Mutating a nanobody against a DUF1849 family protein

The starting design is a 126-residue nanobody whose three binding loops, CDR1 to CDR3, lie across several strands and nearby loops of its target, a DUF1849 family protein from Roseobacteraceae. All structures and binding outcomes here are predicted by computation, and none is measured.

Target sequence: MANALQAGLRVAACALAIGAGSARAETIEVPEGCEAFLTVQQKGCGVSHYWRCDAAPEEAVWEVHYDADGAFSLSVYDREFQWLDSQYFRDGTREFLTGEAPDPASLGELLETGRDSYAFVIREQGPDGIRDVVHQGYDALTGRTVTIDGVELLETEFSSTAMDAASGEEIFAVAGNQYVLAEERLFFLGPDQYLRDGEEISNDFSPVKFIRPGQPGFADMTPLYGCNTAEEIAFRQGSMGPWR

Starting design: QVQLQESGGGLVQPGGSLRLSCAASGFTFSNFNMYWVRQAPEKGLEWVSTIHWFLGLTYYKDSVKGRFTVSRDNAKNTLYLQMNSLKPEDAAQYYCAKGPEFLMNVGLEDLNFDYRGQGTQVTVSS

The predicted pose of the binder on its target:
Amino acid sequence: MANALQAGLRVAACALAIGAGSARAETIEVPEGCEAFLTVQQKGCGVSHYWRCDAAPEEAVWEVHYDADGAFSLSVYDREFQWLDSQYFRDGTREFLTGEAPDPASLGELLETGRDSYAFVIREQGPDGIRDVVHQGYDALTGRTVTIDGVELLETEFSSTAMDAASGEEIFAVAGNQYVLAEERLFFLGPDQYLRDGEEISNDFSPVKFIRPGQPGFADMTPLYGCNTAEEIAFRQGSMGPWR
Amino acid sequence: QVQLQESGGGLVQPGGSLRLSCAASGFTFSNFNMYWVRQAPEKGLEWVSTIHWFLGLTYYKDSVKGRFTVSRDNAKNTLYLQMNSLKPEDAAQYYCAKGPEFLMNVGLEDLNFDYRGQGTQVTVSS
């Protein structure tokens, strides 16, 4: 399943909006009429928080993602985990579903038949302008169940391409595994490989901890796994990953 | 029932400072992006600044960046704009505005506000 984290992990130039001086709450605060229900610590120094609201979009799930440098993105998905909208805080980029998807993501189809193909167009608006990106791919259940932190997940395999709608050029291809928490109707990243500009890059942002309301670490903004010191992060960011 | 009331405008010399306020009522203030826009005589509306509903992240038109600071106090339902190093080209009627609840984007091209106040006048003259 193409999702905001896979698409949004492209490196944005660090145009930091300096909101210096605000005392940051130790935990996230969700909007009025919303309730946070899950915190997921991930490999690669990330933590995501999920909430649902009474207001539209109905049955949507919201996700905020934090990395070592703070808030990275805010995303919303529908009940079928179709990517609807994302805001990337560092450069002000927005990515959102435009028009009616020819073949929207269907978690229901995946669970019922073991396979779901999808095709949809995301509009990217940011400091470098506007482009439409065609996402096409599939998810398929592998038939394996994976247990992480005592939580049972369905393993998927997936393959997806992102293509510039105007030029027809491939922006990237990605394939690998994801995990589905069926009771919450959520996908999580697993090990994957990107092909972009002739380069193959391997990532693993798999979940490490699943934290529910009332448990230590729930809504905590600080990623805990795969993190380096600030000095090591600066050094290694010059030599690692597709984000550079 | 939505109401937005700006205040704090006035006459100031070039290089001076002003702080604008916008009192809001009739909606759940904390769930909305808030905007400052301005209009000089015989010109269209110009976006100045945005403060996001999530985490209070701030965005500025390039010509005011570093001189203006937008802030909000959700407990008081009030939006602020601190304007420093004012220039003659900053003279305008200033309005606060709101858009739809939970709007994700902050970009000028997608600015779709549905309410603004009556404004407050900022005049910069020697």
């Amino acid at each position: 399943m193409a999702n905001a984290l896979q698409a949004g992990l492209r490196v944005a130039a660090c145009a930091l909006a300096i909101g210096a001086g605000s005392a940051r709450a130790e935990t996230i605060e969700v909007p009025e009429g919303c309730e946070a229900f899950l915190t997921v610590q991930q490999k690669g120094c990330g933590v995501s928080h999920y909430w649902r609201c009474d207001a539209a979009p109905e049955e949507a799930v919201w996700e905020v993602h934090y990395d070592a440098d703070g808030a990275f993105s805010l995303s919303v998905y529908d009940r079928e985990f179709q990517w609807l909208d994302s805001q990337y805080f560092r450069d002000g980029t927005r990515e959102f579903l435009t028009g009616e998807a020819p073949d929207p993501a269907s978690l229901g189809e995946l669970l019922e038949t073991g396979r779901d193909s999808y095709a949809f167009v995301i509009r990217e608006q940011g400091p470098d302008g506007i482009r439409d990106v065609v996402h096409q791919g599939y998810d398929a259940l592998t038939g394996r169940t994976v247990t992480i932190d005592g939580v049972e997940l369905l393993e998927t395999e997936f393959s997806s391409t992102a293509m510039d709608a105007a030029s027809g050029e491939e922006i990237f291809a990605v394939a690998g595994n994801q995990y589905v928490l069926a009771e919450e109707r959520l996908f999580f990243l697993g090990p994957d490989q990107y092909l972009r500009d002739g380069e193959e890059i391997s990532n693993d942002f798999s979940p490490v901890k699943f934290i529910r309301p009332g448990q230590p670490g729930f809504a905590d903004m600080t990623p805990l796994y795969g993190c380096n010191t600030a000095e090591e992060i600066a050094f290694r960011q010059g030599s690692m990953g597709p984000w550079r | 029932q939505v109401q937005l009331q700006e205040s704090g405008g006035g006459l100031v010399q070039p290089g001076g400072s002003l702080r604008l306020s916008c009192a809001a009522s009739g909606f759940t203030f904390s769930n909305f992006n808030m905007y400052w826009v301005r209009q000089a005589p015989e010109k269209g509306l110009e976006w100045v600044s945005t403060i996001h509903w999530f985490l209070g992240l701030t965005y500025y038109k390039d010509s005011v960046k570093g001189r203006f600071t937008v802030s909000r106090d959700n407990a008081k339902n009030t939006l602020y704009l601190q304007m420093n190093s004012l220039k003659p080209e900053d003279a305008a009627q200033y309005y606060c505005a709101k858009g739809p609840e939970f709007l994700m984007n902050v970009g000028l091209e997608d600015l779709n506000f549905d309410y603004r106040g009556q404004g407050t006048q900022v005049t910069v003259s020697s």

Numbering is sequential along each chain and follows no antibody scheme. The binder's T28 and N31, in CDR1, meet target E32. In CDR2, W53, F54 and L57 cover a hydrophobic surface formed by target P31, W51, W62, V64, L74 and F89. CDR3 adds F102 and M104 beside target W62, while its N105 and D110 meet target R94, D110 through a salt bridge.

The first candidate carries L55M and N105P. Binder L55 only grazes target Y66 and A71, and N105 rests on target R94. According to the prediction, the pair makes the binder worse at holding the target. No reliable pose emerges, so contacts cannot explain why, although proline may restrict the shape of CDR3.

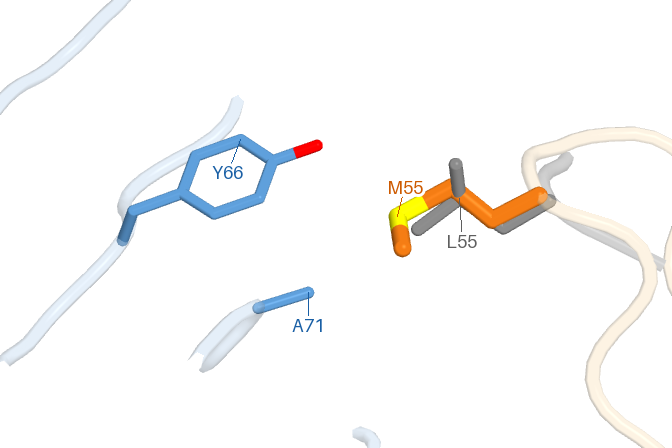
L55M near target Y66 and A71, with the old side chain in gray, the new one in orange and target residues in blue. Throughout, dashed lines are the polar contacts of just the one model drawn; the description keeps to bonds found in a majority of the models.

Again from the starting design, G107Y replaces a CDR3 glycine that has no lasting contact. Predicted affinity roughly matches the running best, which stays unchanged. The tyrosine reaches target G92, a contact that apparently adds little.

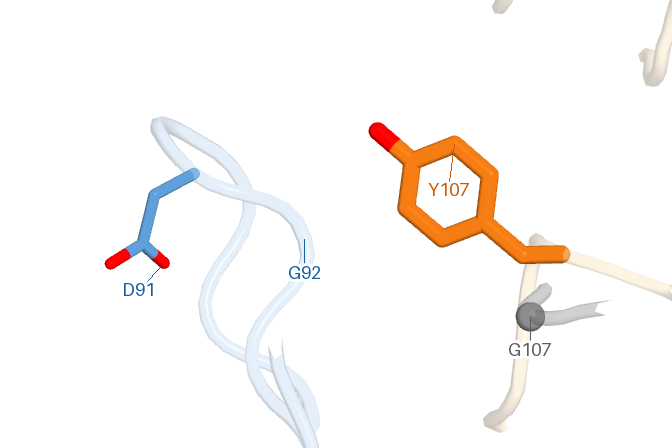
G107Y beside target D91 and G92.

The next candidate combines L57Y and L103S. Binder L57 leans on target F89, while L103 in CDR3 has no settled partner. From what the model says, the pair likely enhances binding, and it becomes the running best. Y57 spans target A71 and F89, and S103 stays free. Binder H52 now meets target Q87 and F89, and binder Y59 hydrogen-bonds to the F89 backbone, although binder F54 and N105 ease off target L74 and R94. CDR2 may be better seated, but neither mutation can be credited alone.

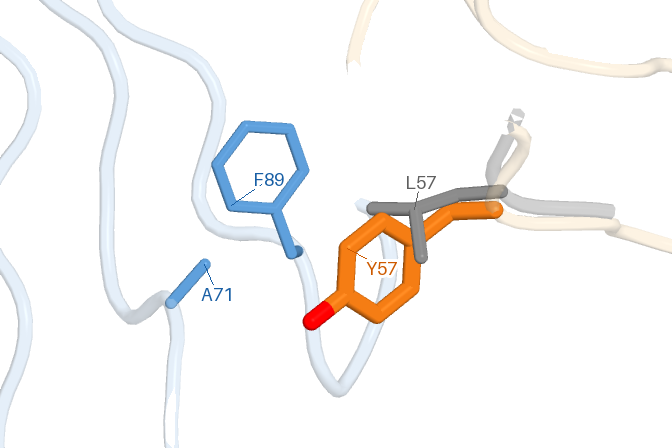
L57Y beside target A71 and F89.

Y57I and M104F change that tyrosine, which covers target A71 and F89, and the methionine lying across target W62, L74, D85, Q87 and R94. In this binder, the pair is predicted to reduce binding. I57 keeps only target F89, while F104 adds target V76 and S86. A rigid ring may touch more residues yet fit less well than flexible methionine, though the two mutations are not separated here.

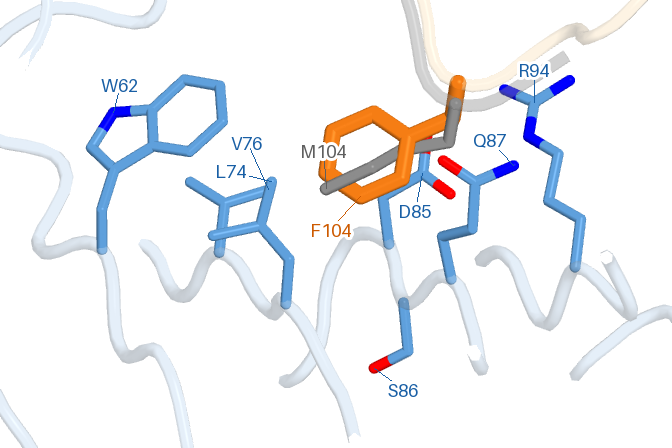
M104F among target W62, L74, V76, D85, Q87 and R94.

T28Q and N105W alter a threonine resting on target E32 and an asparagine that now only brushes target R94. In the model, this variant seems to bind less strongly than the running best. Q28 still meets target E32, and W105 lies against target R94 and Q125, so the contacts leave the decline unexplained.

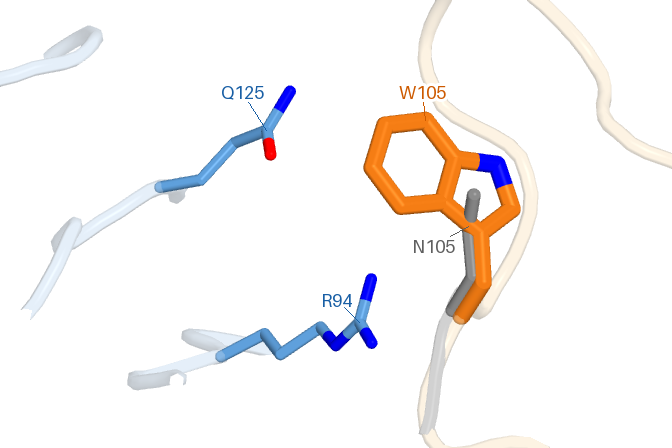
N105W beside target R94 and Q125.

N31K and M104N replace the asparagine bonded to the backbone of target E32 and the methionine on the target's strands. According to the prediction, they make the binder far worse at holding the target. The model cannot place this candidate reliably, so its contacts are unknown.

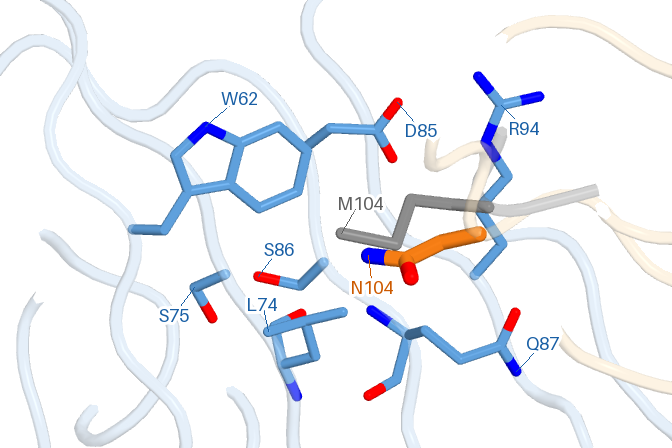
M104N, laid onto the earlier design's pose, among target W62, L74, D85, Q87 and R94.

N31E with M104N changes the same two contacts, with the opposite charge at binder position 31. Predicted affinity falls far below the running best, again without a dependable pose. Since both charges fare alike, the shared M104N is a plausible cause, but both candidates also give up N31.

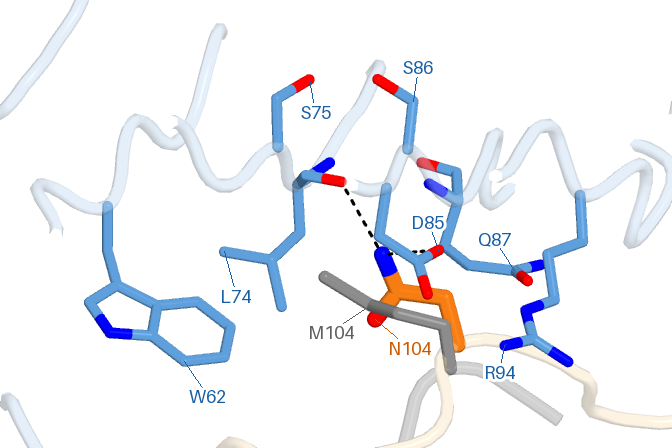
M104N with target W62, L74, S75, D85, S86, Q87 and R94.

G107Y is now made in the design carrying L57Y and L103S, where the glycine still lacks a steady partner. From what the model says, it likely enhances binding greatly, and it is carried forward. Y107 hydrogen-bonds to the backbone of target D91 and lies against target D91, G92 and P127, while binder H52 gains a hydrogen bond to target Q87. The same mutation made little difference in the starting design, so the intervening changes may position the ring to reach both target loops.

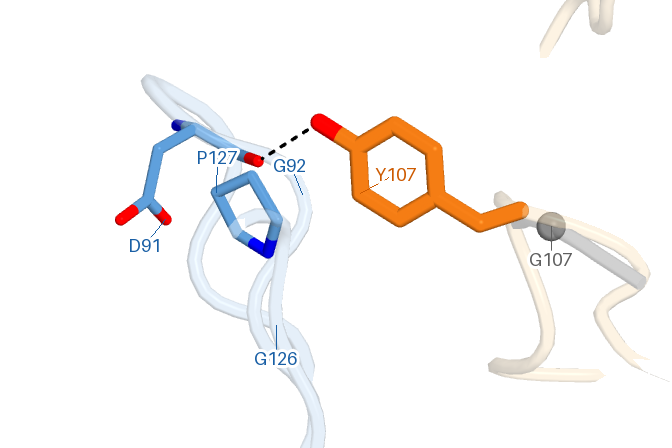
G107Y among target D91, G92, G126 and P127.

Y107N exchanges that ring on target D91, G92 and P127 for a small amide. In this binder, it sharply reduces predicted binding. N107 merely skims target Q125, and binder E109 loses its packing there. Asparagine can form hydrogen bonds, but it probably lacks the reach and flat surface that suit these loops.

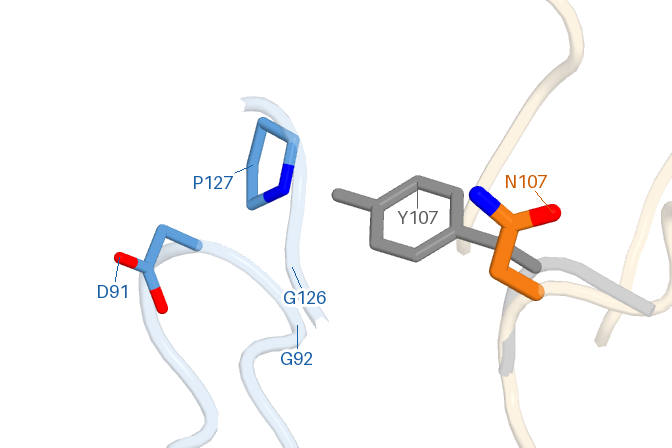
Y107N among target D91, G92, G126 and P127.

W53M replaces the CDR2 tryptophan that sits against target P31, W62 and L74. The modelled variant seems to bind far less strongly than the running best. M53 finds no stable contact, and binder Y107 loses its packing on target D91 and P127. Hydrophobic character alone appears insufficient here, and the broad indole may also steady the rest of the interface.

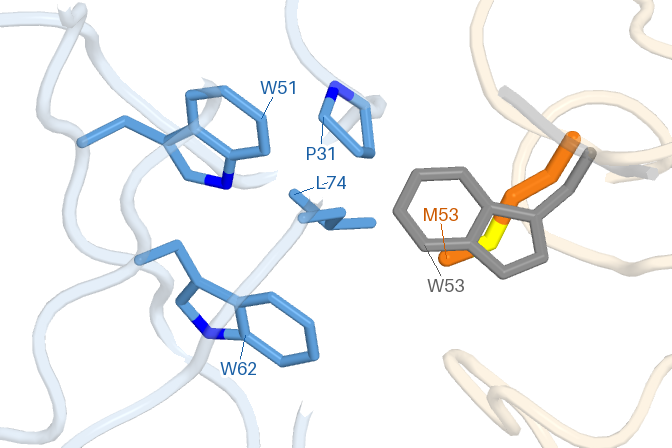
W53M among target P31, W51, W62 and L74.

M104N is next paired with E109G. The methionine stretches across the strands from target W62 to R94, and the CDR3 glutamate hydrogen-bonds to target Q125. According to the prediction, the binder becomes much worse at holding the target. N104 bonds to target D85 but leaves target W62 and L74, and G109 has no steady partner. Either loss could contribute.

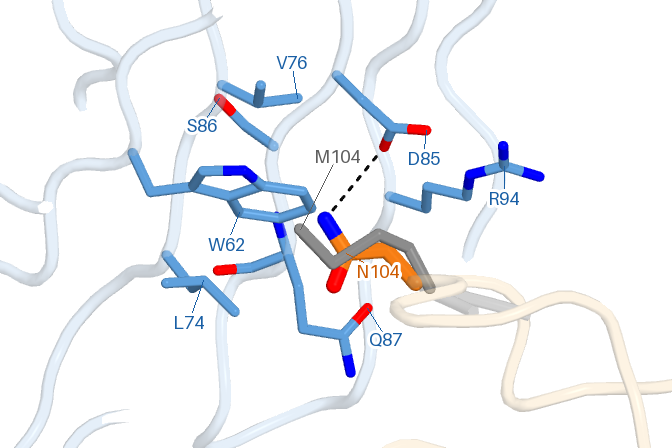
M104N among target W62, L74, V76, D85, Q87 and R94.

L55G and Y57I both fall in CDR2, where L55 grazes target Y66 and A71, and Y57 covers target A71 and F89. Predicted affinity increases, and this candidate becomes the running best. G55 makes no lasting contact and I57 touches only target F89, but binder W53 gains target W51 and binder F54 gains target I28. Smaller neighbors and a more flexible backbone may let these rings settle further in, although the share of each mutation is unknown.

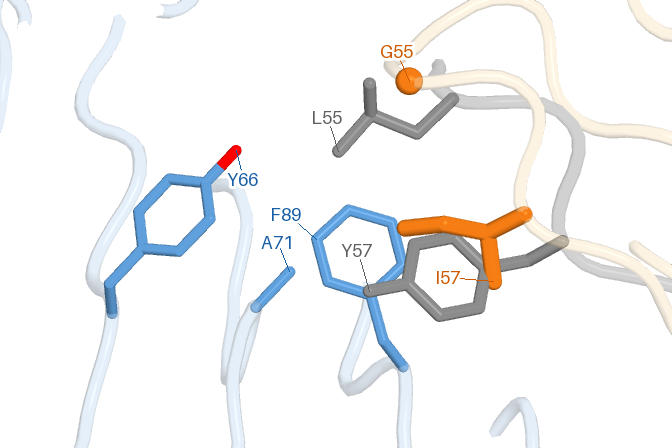
Y57I and L55G near target Y66, A71 and F89.

I57L swaps the isoleucine on target F89 for its isomer. From what the model says, this likely diminishes binding greatly. L57 still meets F89, but binder H52 loses its packing on target Q87, and binder M104 leaves target S86. Isoleucine branches closer to the backbone than leucine does, and that shape may support the surrounding contacts better.

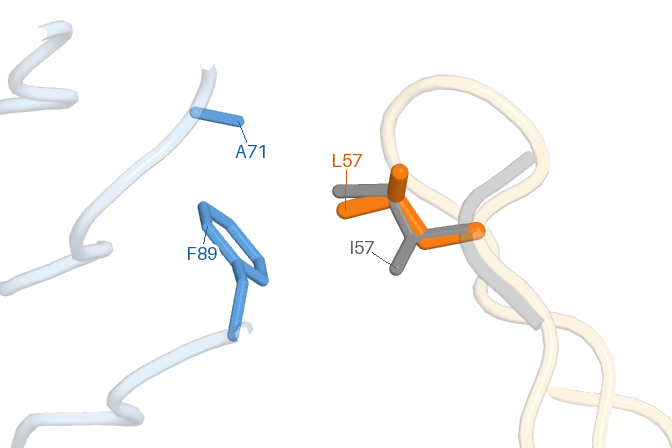
I57L beside target A71 and F89.

M104N is then made alone, replacing the methionine on target W62, L74, D85, S86, Q87 and R94. In this binder, it is predicted to reduce binding steeply. N104 hydrogen-bonds to target D85 but no longer reaches target W62 or L74, and binder H52 loses its bond to target Q87. The new polar contact apparently cannot repay the lost hydrophobic packing, and this mutation could account for the earlier pairs that contain it.

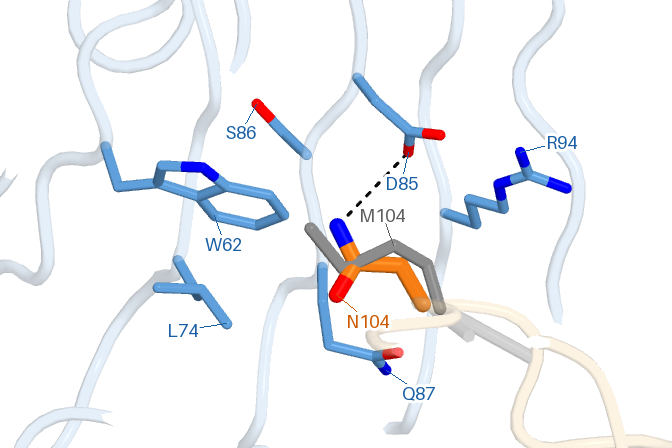
M104N among target W62, L74, D85, S86, Q87 and R94.

F102I with M104N changes the same methionine and the phenylalanine resting on target P31 and W62. By prediction, this variant seems to bind far less strongly than the running best. I102 keeps both partners, while N104 bonds to target D85 and the backbone of target L74. Because M104N is so costly alone, the result says little about F102I.

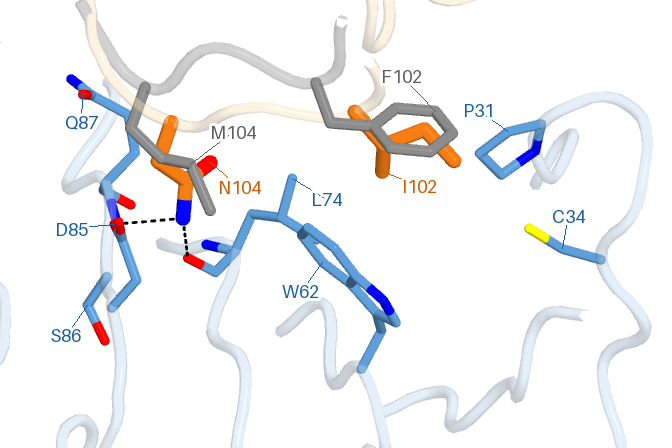
M104N and F102I near target P31, W62, L74, D85 and Q87.

N105D and Y107G replace an asparagine that now hydrogen-bonds to target R94 and a tyrosine that, in this design, only brushes target P127. According to the prediction, the pair makes the binder worse at holding the target. D105 scarcely reaches R94 despite their opposite charges, and G107 has no steady contact, though binder L108 meets target G92. The lost hydrogen bond, the missing ring or both may be responsible.

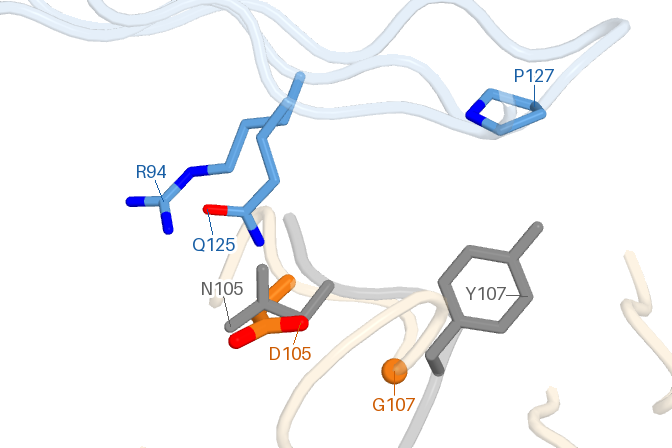
N105D and Y107G near target R94, Q125 and P127.

The best design overall differs from the start by L55G, L57I, L103S and G107Y. It is predicted to bind far better than the start, and its interface is modelled with confidence.

Final design: QVQLQESGGGLVQPGGSLRLSCAASGFTFSNFNMYWVRQAPEKGLEWVSTIHWFGGITYYKDSVKGRFTVSRDNAKNTLYLQMNSLKPEDAAQYYCAKGPEFSMNVYLEDLNFDYRGQGTQVTVSS

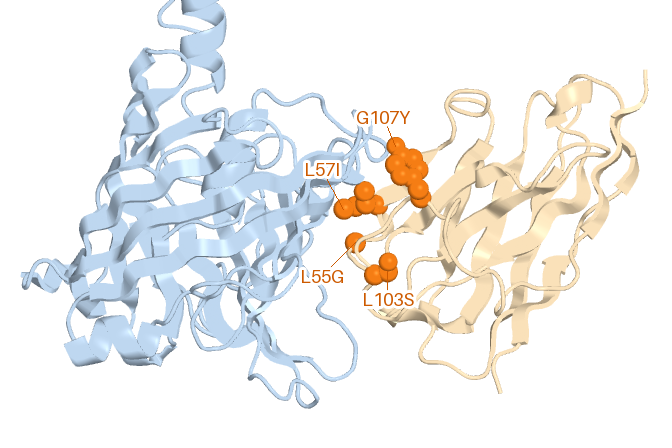
The final complex, with the target in pale blue, the binder in pale orange and side chains that differ from the start as orange spheres.

Against this target, the predictions favor a well-shaped hydrophobic center. Binder position 53 calls for tryptophan against target P31, W51, W62 and L74, and position 104 for a long, flexible methionine that reaches target W62 and L74. The binder's F54 and F102 extend this patch, though neither is tested alone. Beside target F89, isoleucine is favored over leucine at binder position 57 when position 55 is glycine.

Around that center, the modelled interface keeps hydrogen bonds from binder N31, H52, Y59 and N105 to target E32, Q87, F89 and R94, respectively. Tyrosine is favored at binder position 107, although its benefit depends on the other mutations and its final contact is light. The predictions argue most clearly against W53M, I57L, M104N and Y107N, and against giving up hydrophobic packing on the target's strands in exchange for a hydrogen bond.